# Building a minibinder around a tryptophan

A tryptophan on a beta strand sat at the heart of this site, offering a broad aromatic ring for a partner to cover. It belonged to our target, a DUF6906 domain-containing protein from Oscillospiraceae.

Here is the target: MKHGKNPTKAQKRIIAYYKLDPADWMVSKATDKQLCLVHRYTDKIRWIDMVRIEEPRKVKATKYA

And here is the starting minibinder, 94 residues long: MSKEELLRMLERNEREADRIFEAIKKGKGISKKEIKREYRRKVKALARIVRDAGLDQYLDNVKELRKMPKTASDKKMMSALISMLGLVYDRIKQ

Here is the predicted structure of the unmutated complex.
Amino acid sequence: MKHGKNPTKAQKRIIAYYKLDPADWMVSKATDKQLCLVHRYTDKIRWIDMVRIEEPRKVKATKYA
Amino acid sequence: MSKEELLRMLERNEREADRIFEAIKKGKGISKKEIKREYRRKVKALARIVRDAGLDQYLDNVKELRKMPKTASDKKMMSALISMLGLVYDRIKQ
């Protein structure tokens, strides 16, 4: 079965918003409300909700906190 | 059912699903029959929580989870369940 497709630039930003590494995830399904992600190496499935990333904001580098 | 009870149920089911996922990775400590039984029980609980919380946006995901034992490996279906338990938890907590 197919893993899915490489994420687009817009999808990579959404993946990163959820603090996931966009390089590690493929997109198996995309709707206007949700992405279904599959991990490249573990085949784990993760659903994430779409978010608006229209306004760049200054974000502190406090990863995972 | 109260918000606190829903969140506790989700947290417990996610912890249990995590333990099953790790047992699958190690290849011991749980049978395929037990994996499927626990998976189906947790999907049923998730479906009830999604309905009780009025989160219709996730009903299609629950439907997909119900079909997964036919088409996905035990590891893949458990990871999908864990993901949806966490997502629903986060949505209810907001």

The binder surrounded that tryptophan, Trp47, with Glu64 and Leu65 from helix 3 and Ala80, Met84 and Leu87 from helix 4. Its Ser79 and Ser83 hydrogen-bonded to the strand's backbone, while its Phe21 met target Lys44 and its Arg91 paired with target Asp49.

Every structure and binding verdict here came from computation, not experiment. Each trial began from the running best.

## Trial 1: F21W, E64F, L65A and K76W

As a variant of the starting design, this combination was a far weaker predicted binder. The original residues had touched target Lys44, Ile45 and Trp47, and afterward no reliable docking emerged. Three bulkier rings and a shortened leucine may have spoiled the fit, but no swap could be singled out.

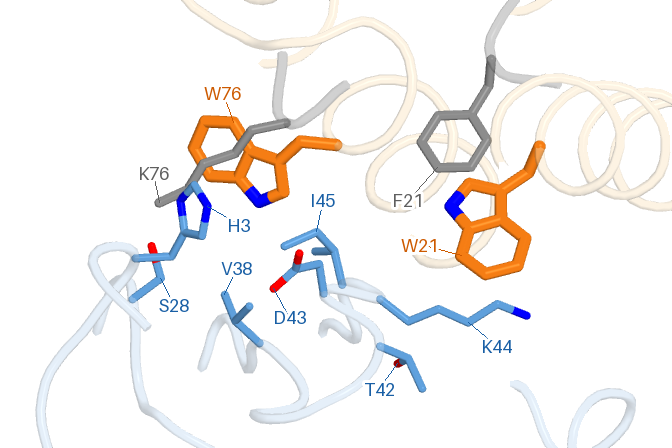
K76W and F21W near target Asp43, Lys44 and Ile45, with old side chains gray, new ones orange and target residues blue. Each close-up shows one of several predicted models, with close polar atoms joined by dashes; a bond that most other predictions lack is treated as absent in the text.

## Trial 2: K76M

With K76M in place, the binder was predicted to outbind the running best. On helix 4, lysine had leaned against target Ile45. Methionine kept that contact and reached target Met1, while binder Met68 settled against Trp47. An uncharged, greasy chain probably made a better neighbor for isoleucine. The swap was carried forward.

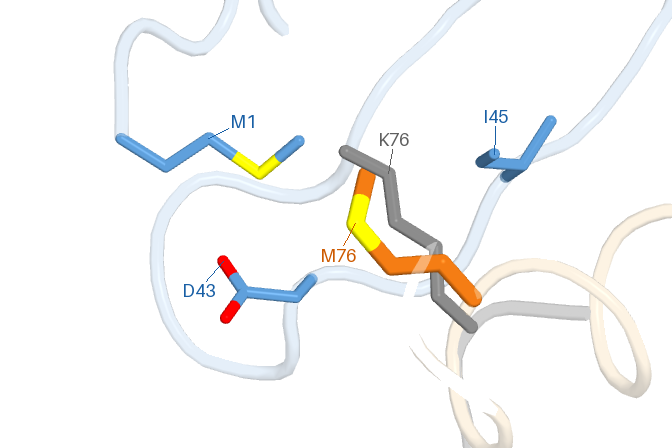
K76M beside target Met1, Asp43 and Ile45.

## Trial 3: E64N, L65M, L87H and R91L

With these swaps, the modelled association deteriorated sharply. Binder Glu64, Leu65 and Leu87 had covered target Trp47, and Arg91 had formed the salt bridge to Asp49. The variant could not be placed with confidence, perhaps because it disturbed packing and charge pairing together.

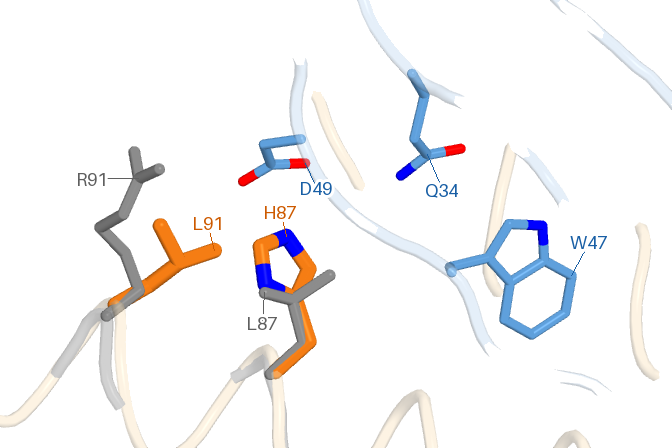
L87H and R91L, overlaid on the earlier pose, near target Gln34, Trp47 and Asp49.

## Trial 4: F21Y

The F21Y form was predicted to grip the target more tightly, and it became the running best. This helix 1 position rested against target Lys44 both before and after. Tyrosine kept the ring and added a hydroxyl, but the contacts did not explain the gain.

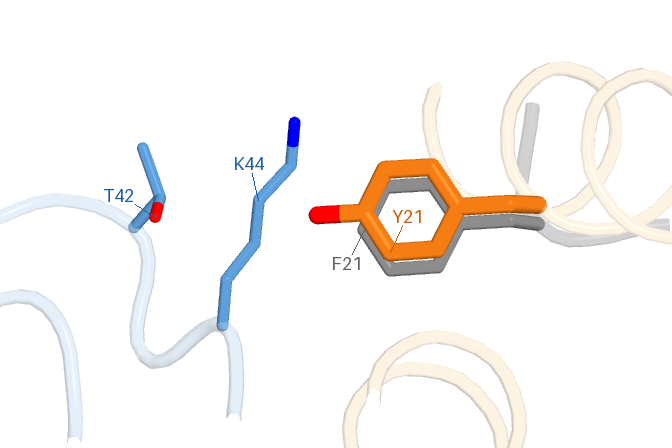
F21Y beside target Thr42 and Lys44.

## Trial 5: Y21H

For Y21H, the computed call was far worse. Tyrosine had lain against target Lys44, whereas histidine found no lasting contact. Its smaller, more polar ring presumably offered too little surface to the lysine's long chain.

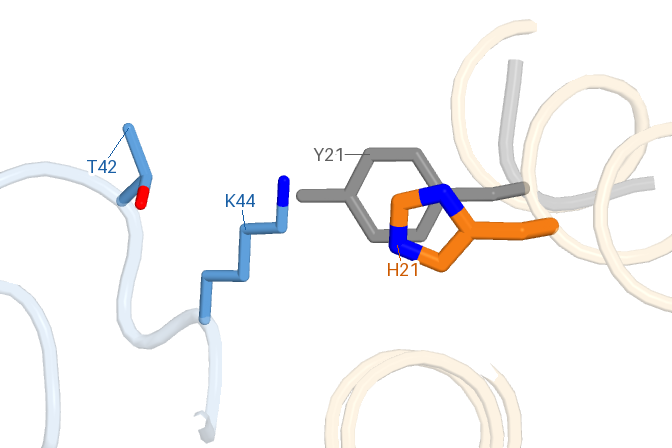
Y21H beside target Thr42 and Lys44.

## Trial 6: L6K, Y21F, L59A and M76K

This variant of the running best was a much weaker binder in the model. It undid both earlier gains: Phe21 still met target Lys44, and Lys76 kept Ile45 but lost the Asp43 contact that methionine had by then acquired. Binder Asn61 newly touched Trp47. Positions 6 and 59 had no steady target contact, though losing their leucines might have loosened the binder's fold.

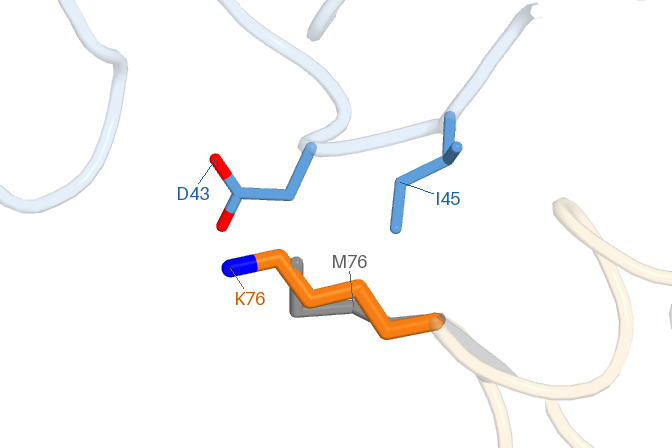
M76K near target Asp43 and Ile45, with the old binder overlaid on the new pose.

## Trial 7: N61T, S79V, S83G and L87E

With these swaps in place, the binder was predicted to fall far short of the running best, and its docking became uncertain. Binder Asn61 had hydrogen-bonded to target Gln34, the serines had held the strand's backbone, and Leu87 had touched Trp47 and Asp49. Removing both serine hydroxyls and bringing an acid toward Asp49 were plausible causes.

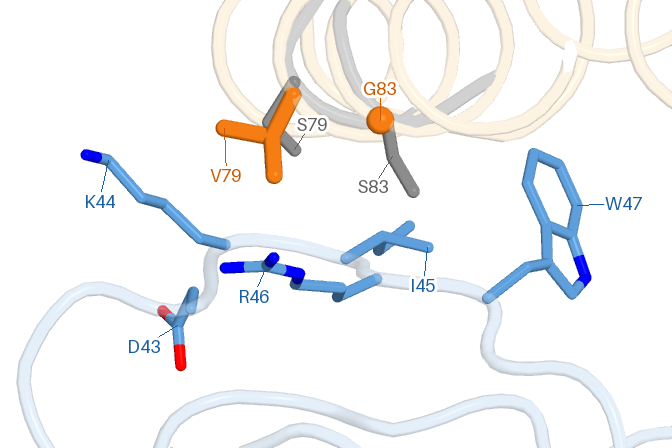
S79V and S83G, overlaid on the earlier pose, along target Asp43 through Trp47.

## Trial 8: A80S

With A80S, the computed association deteriorated greatly. This helix 4 alanine had nestled against target Ile45 and Trp47. Serine kept Ile45 and hydrogen-bonded to Trp47, while binder Gln57 and Tyr58 gained contacts around target Lys33 and Gln34. But binder Leu65 and Met68 came off the tryptophan. The new hydrogen bonds apparently could not repay that lost nonpolar cover.

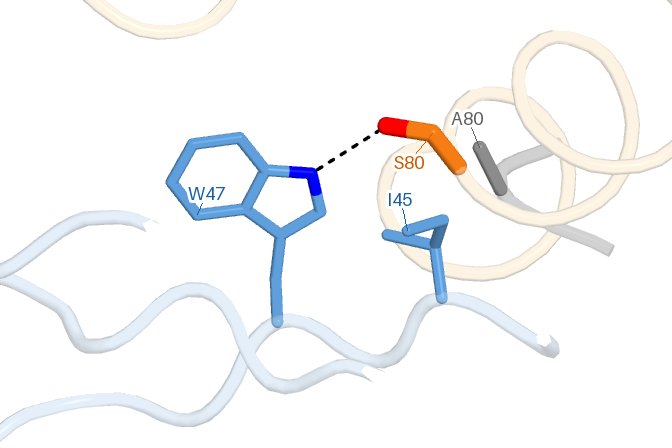
A80S beside target Ile45 and Trp47.

## Trial 9: R91Q

The R91Q form was predicted to grip less tightly. On helix 4, arginine had made a salt bridge with target Asp49, which neutral glutamine only grazed. That suggested the positive charge mattered.

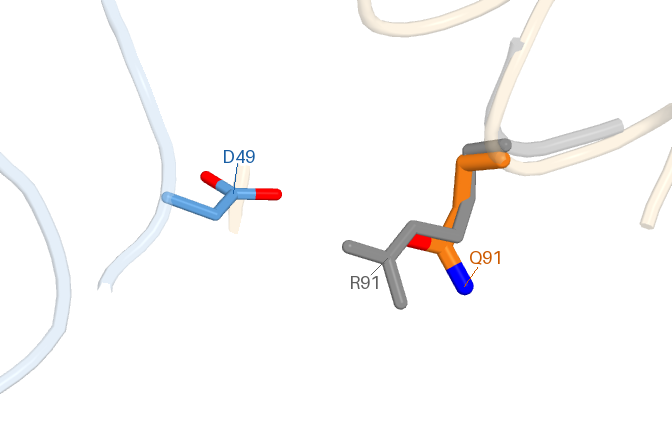
R91Q beside target Asp49.

## Trial 10: E64Y, K75F, S83N and L87V

For this set, the predicted verdict was much worse. In the running best, Glu64 had paired with target Lys29, Lys75 had brushed Thr42, and Ser83 and Leu87 had held the strand around Trp47. No convincing complex formed afterward, so the individual effects stayed unresolved.

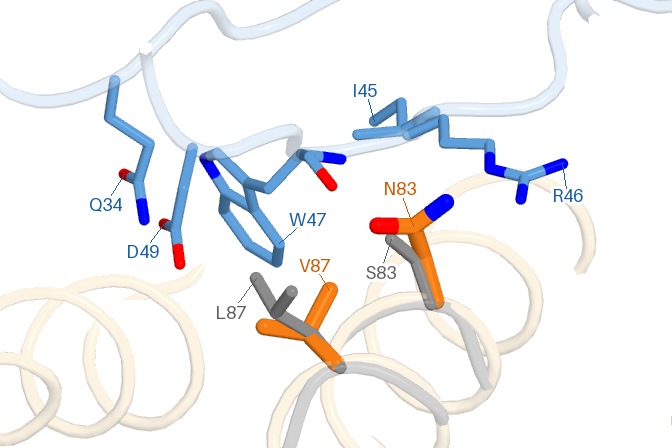
S83N and L87V, overlaid on the earlier pose, near target Arg46, Trp47 and Asp49.

## Trial 11: Y21M

As a variant of the running best, Y21M was a far weaker predicted binder. Like histidine, methionine lost the contact with target Lys44. Greasiness alone seemed insufficient, since the contact had held with the flat, six-membered rings of phenylalanine and tyrosine.

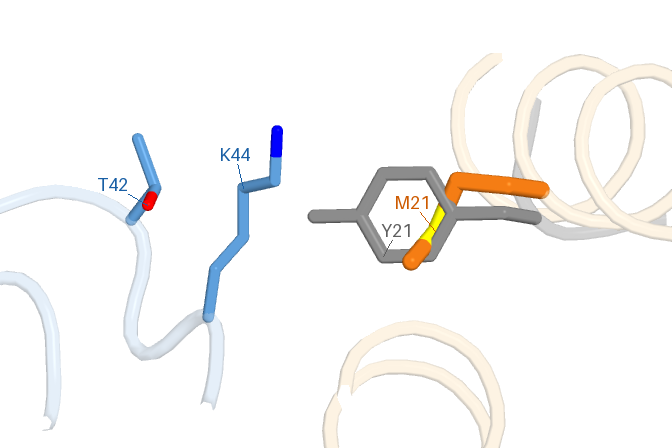
Y21M beside target Thr42 and Lys44.

## Trial 12: Y21Q, M68Y, M76Q and S83W

With these four in place, the modelled binder underperformed the running best by a wide margin. Gln21 let go of target Lys44, and position 68 shifted from Trp47 to Ile45. Gln76 added a hydrogen bond to target Asp43's backbone, and Trp83 kept serine's contacts. Binder Asn61 reached Trp47, but Leu87 left both Trp47 and Asp49. Again, lost packing may have outweighed a new hydrogen bond.

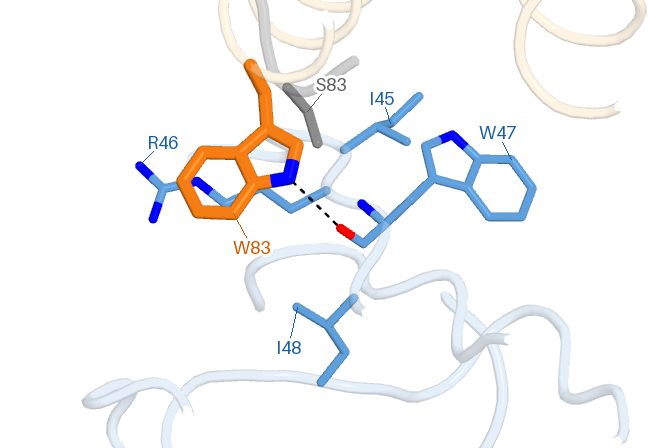
S83W beside target Ile45, Arg46, Trp47 and Ile48.

## Trial 13: K44R, K63R, M77A and R91K

With these swaps, the predicted association improved, and all four were carried forward. The binder's own position 44, on helix 2, had no steady target contact before or after, and neither did 63 or 77. Lys91 preserved the salt bridge to target Asp49, and binder Asn61 gained packing against Trp47. No single swap could take the credit, though lysine evidently served as a partner for the aspartate.

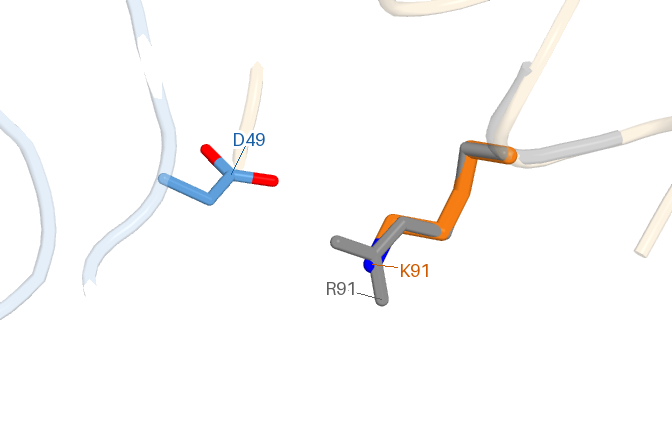
R91K beside target Asp49.

## Trial 14: M76E

The M76E form gripped far less tightly in the model. Methionine had rested on target Asp43 and Ile45. Glutamate gave up that packing and put its negative charge near Asp43, making repulsion a likely contributor.

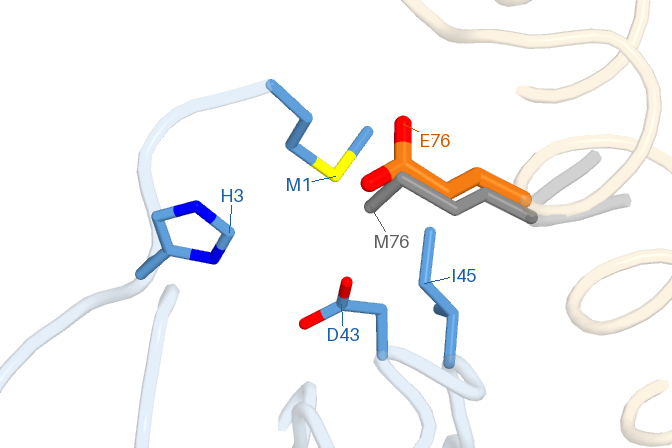
M76E among target Met1, His3, Asp43 and Ile45.

## Trial 15: S83Q

For S83Q, the computed call was far worse. Serine had touched target Arg46 and hydrogen-bonded to Trp47's backbone, whereas glutamine left no dependable binding arrangement. Its longer reach may have misplaced the polar group. Size alone was an incomplete explanation, because tryptophan had kept those contacts in trial 12, albeit in a much poorer design.

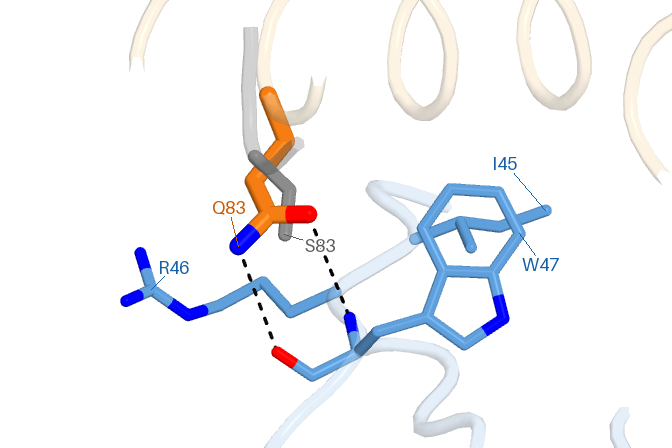
S83Q beside target Ile45, Arg46 and Trp47.

## Trial 16: M84Y

The M84Y variant was expected to be a much weaker binder than the running best. Methionine had pressed against target Trp47 from helix 4, and with tyrosine the docking became unreliable. A rigid ring probably could not fit where a flexible chain had.

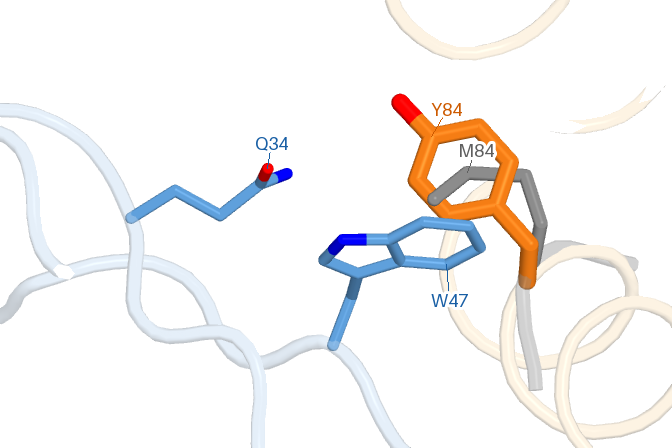
M84Y, overlaid on the earlier pose, near target Gln34 and Trp47.

## Trial 17: N61E

With N61E in place, the binder was predicted to trail the running best badly. From helix 3, asparagine had hydrogen-bonded to target Gln34 and touched Trp47. Glutamate yielded no trustworthy complex, perhaps because a longer, charged chain suited the tryptophan's surroundings poorly.

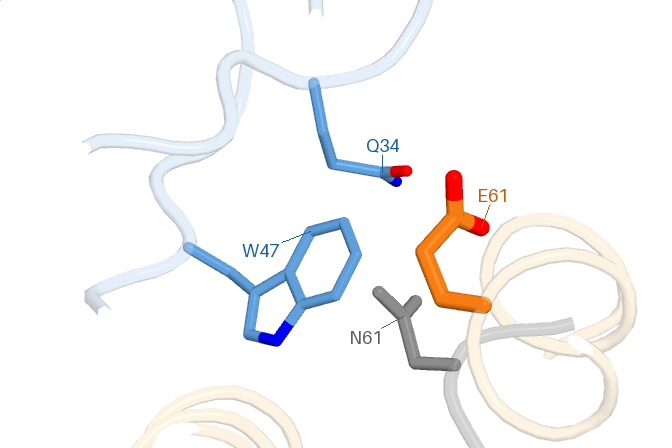
N61E beside target Gln34 and Trp47.

## Trial 18: T71W

With T71W, the modelled association deteriorated steeply. This helix 3 threonine had only skimmed target Met1, and tryptophan found no stable partner on the target. Binder Gln57 gained a backbone hydrogen bond to target Gln34, while Asn61 slipped off Trp47. That hinted at an indirect shift, but hardly explained so large a loss.

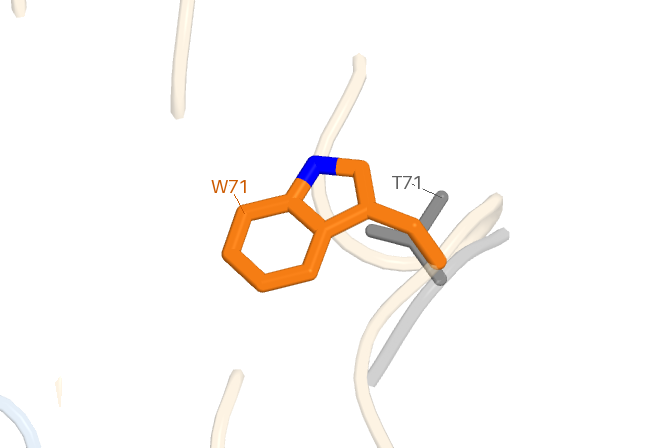
T71W, with no target residue near enough to be drawn.

## The resulting design

The overall best came from trial 13 and carried F21Y, K44R, K63R, K76M, M77A and R91K. Its interface was modelled with confidence, and it was predicted to bind far better than the start.

Here is its sequence: MSKEELLRMLERNEREADRIYEAIKKGKGISKKEIKREYRRKVRALARIVRDAGLDQYLDNVRELRKMPKTASDKMAMSALISMLGLVYDKIKQ

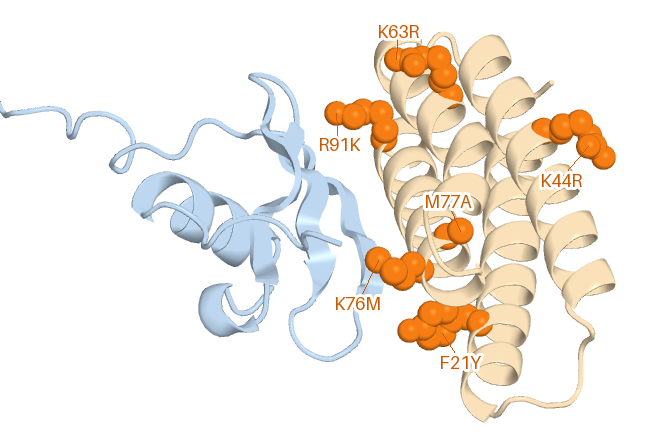
The whole final complex, with the target pale blue, the binder pale orange and side chains that differ from the start as orange spheres.

So what did this target want? Above all, the predictions favored close, largely nonpolar cover for its Ile45 and Trp47, supplied by binder Leu65, Met68, Met76, Met84, Leu87 and a small Ala80. Binder Ser79 and Ser83 held the strand's backbone, and a neutral Asn61 met target Gln34. At one end of the strand, target Lys44 was best served by tyrosine at binder position 21. At the other, target Asp49 favored a positive charge at 91, alongside a hydrogen bond from binder Tyr58.

The predictions disfavored acids at binder positions 61 and 76, histidine or methionine at 21, serine at 80, glutamine at 83 or 91, and bulky rings at 71 and 84. Nor did they reward extra hydrogen bonds when packing around the target's tryptophan was lost in exchange.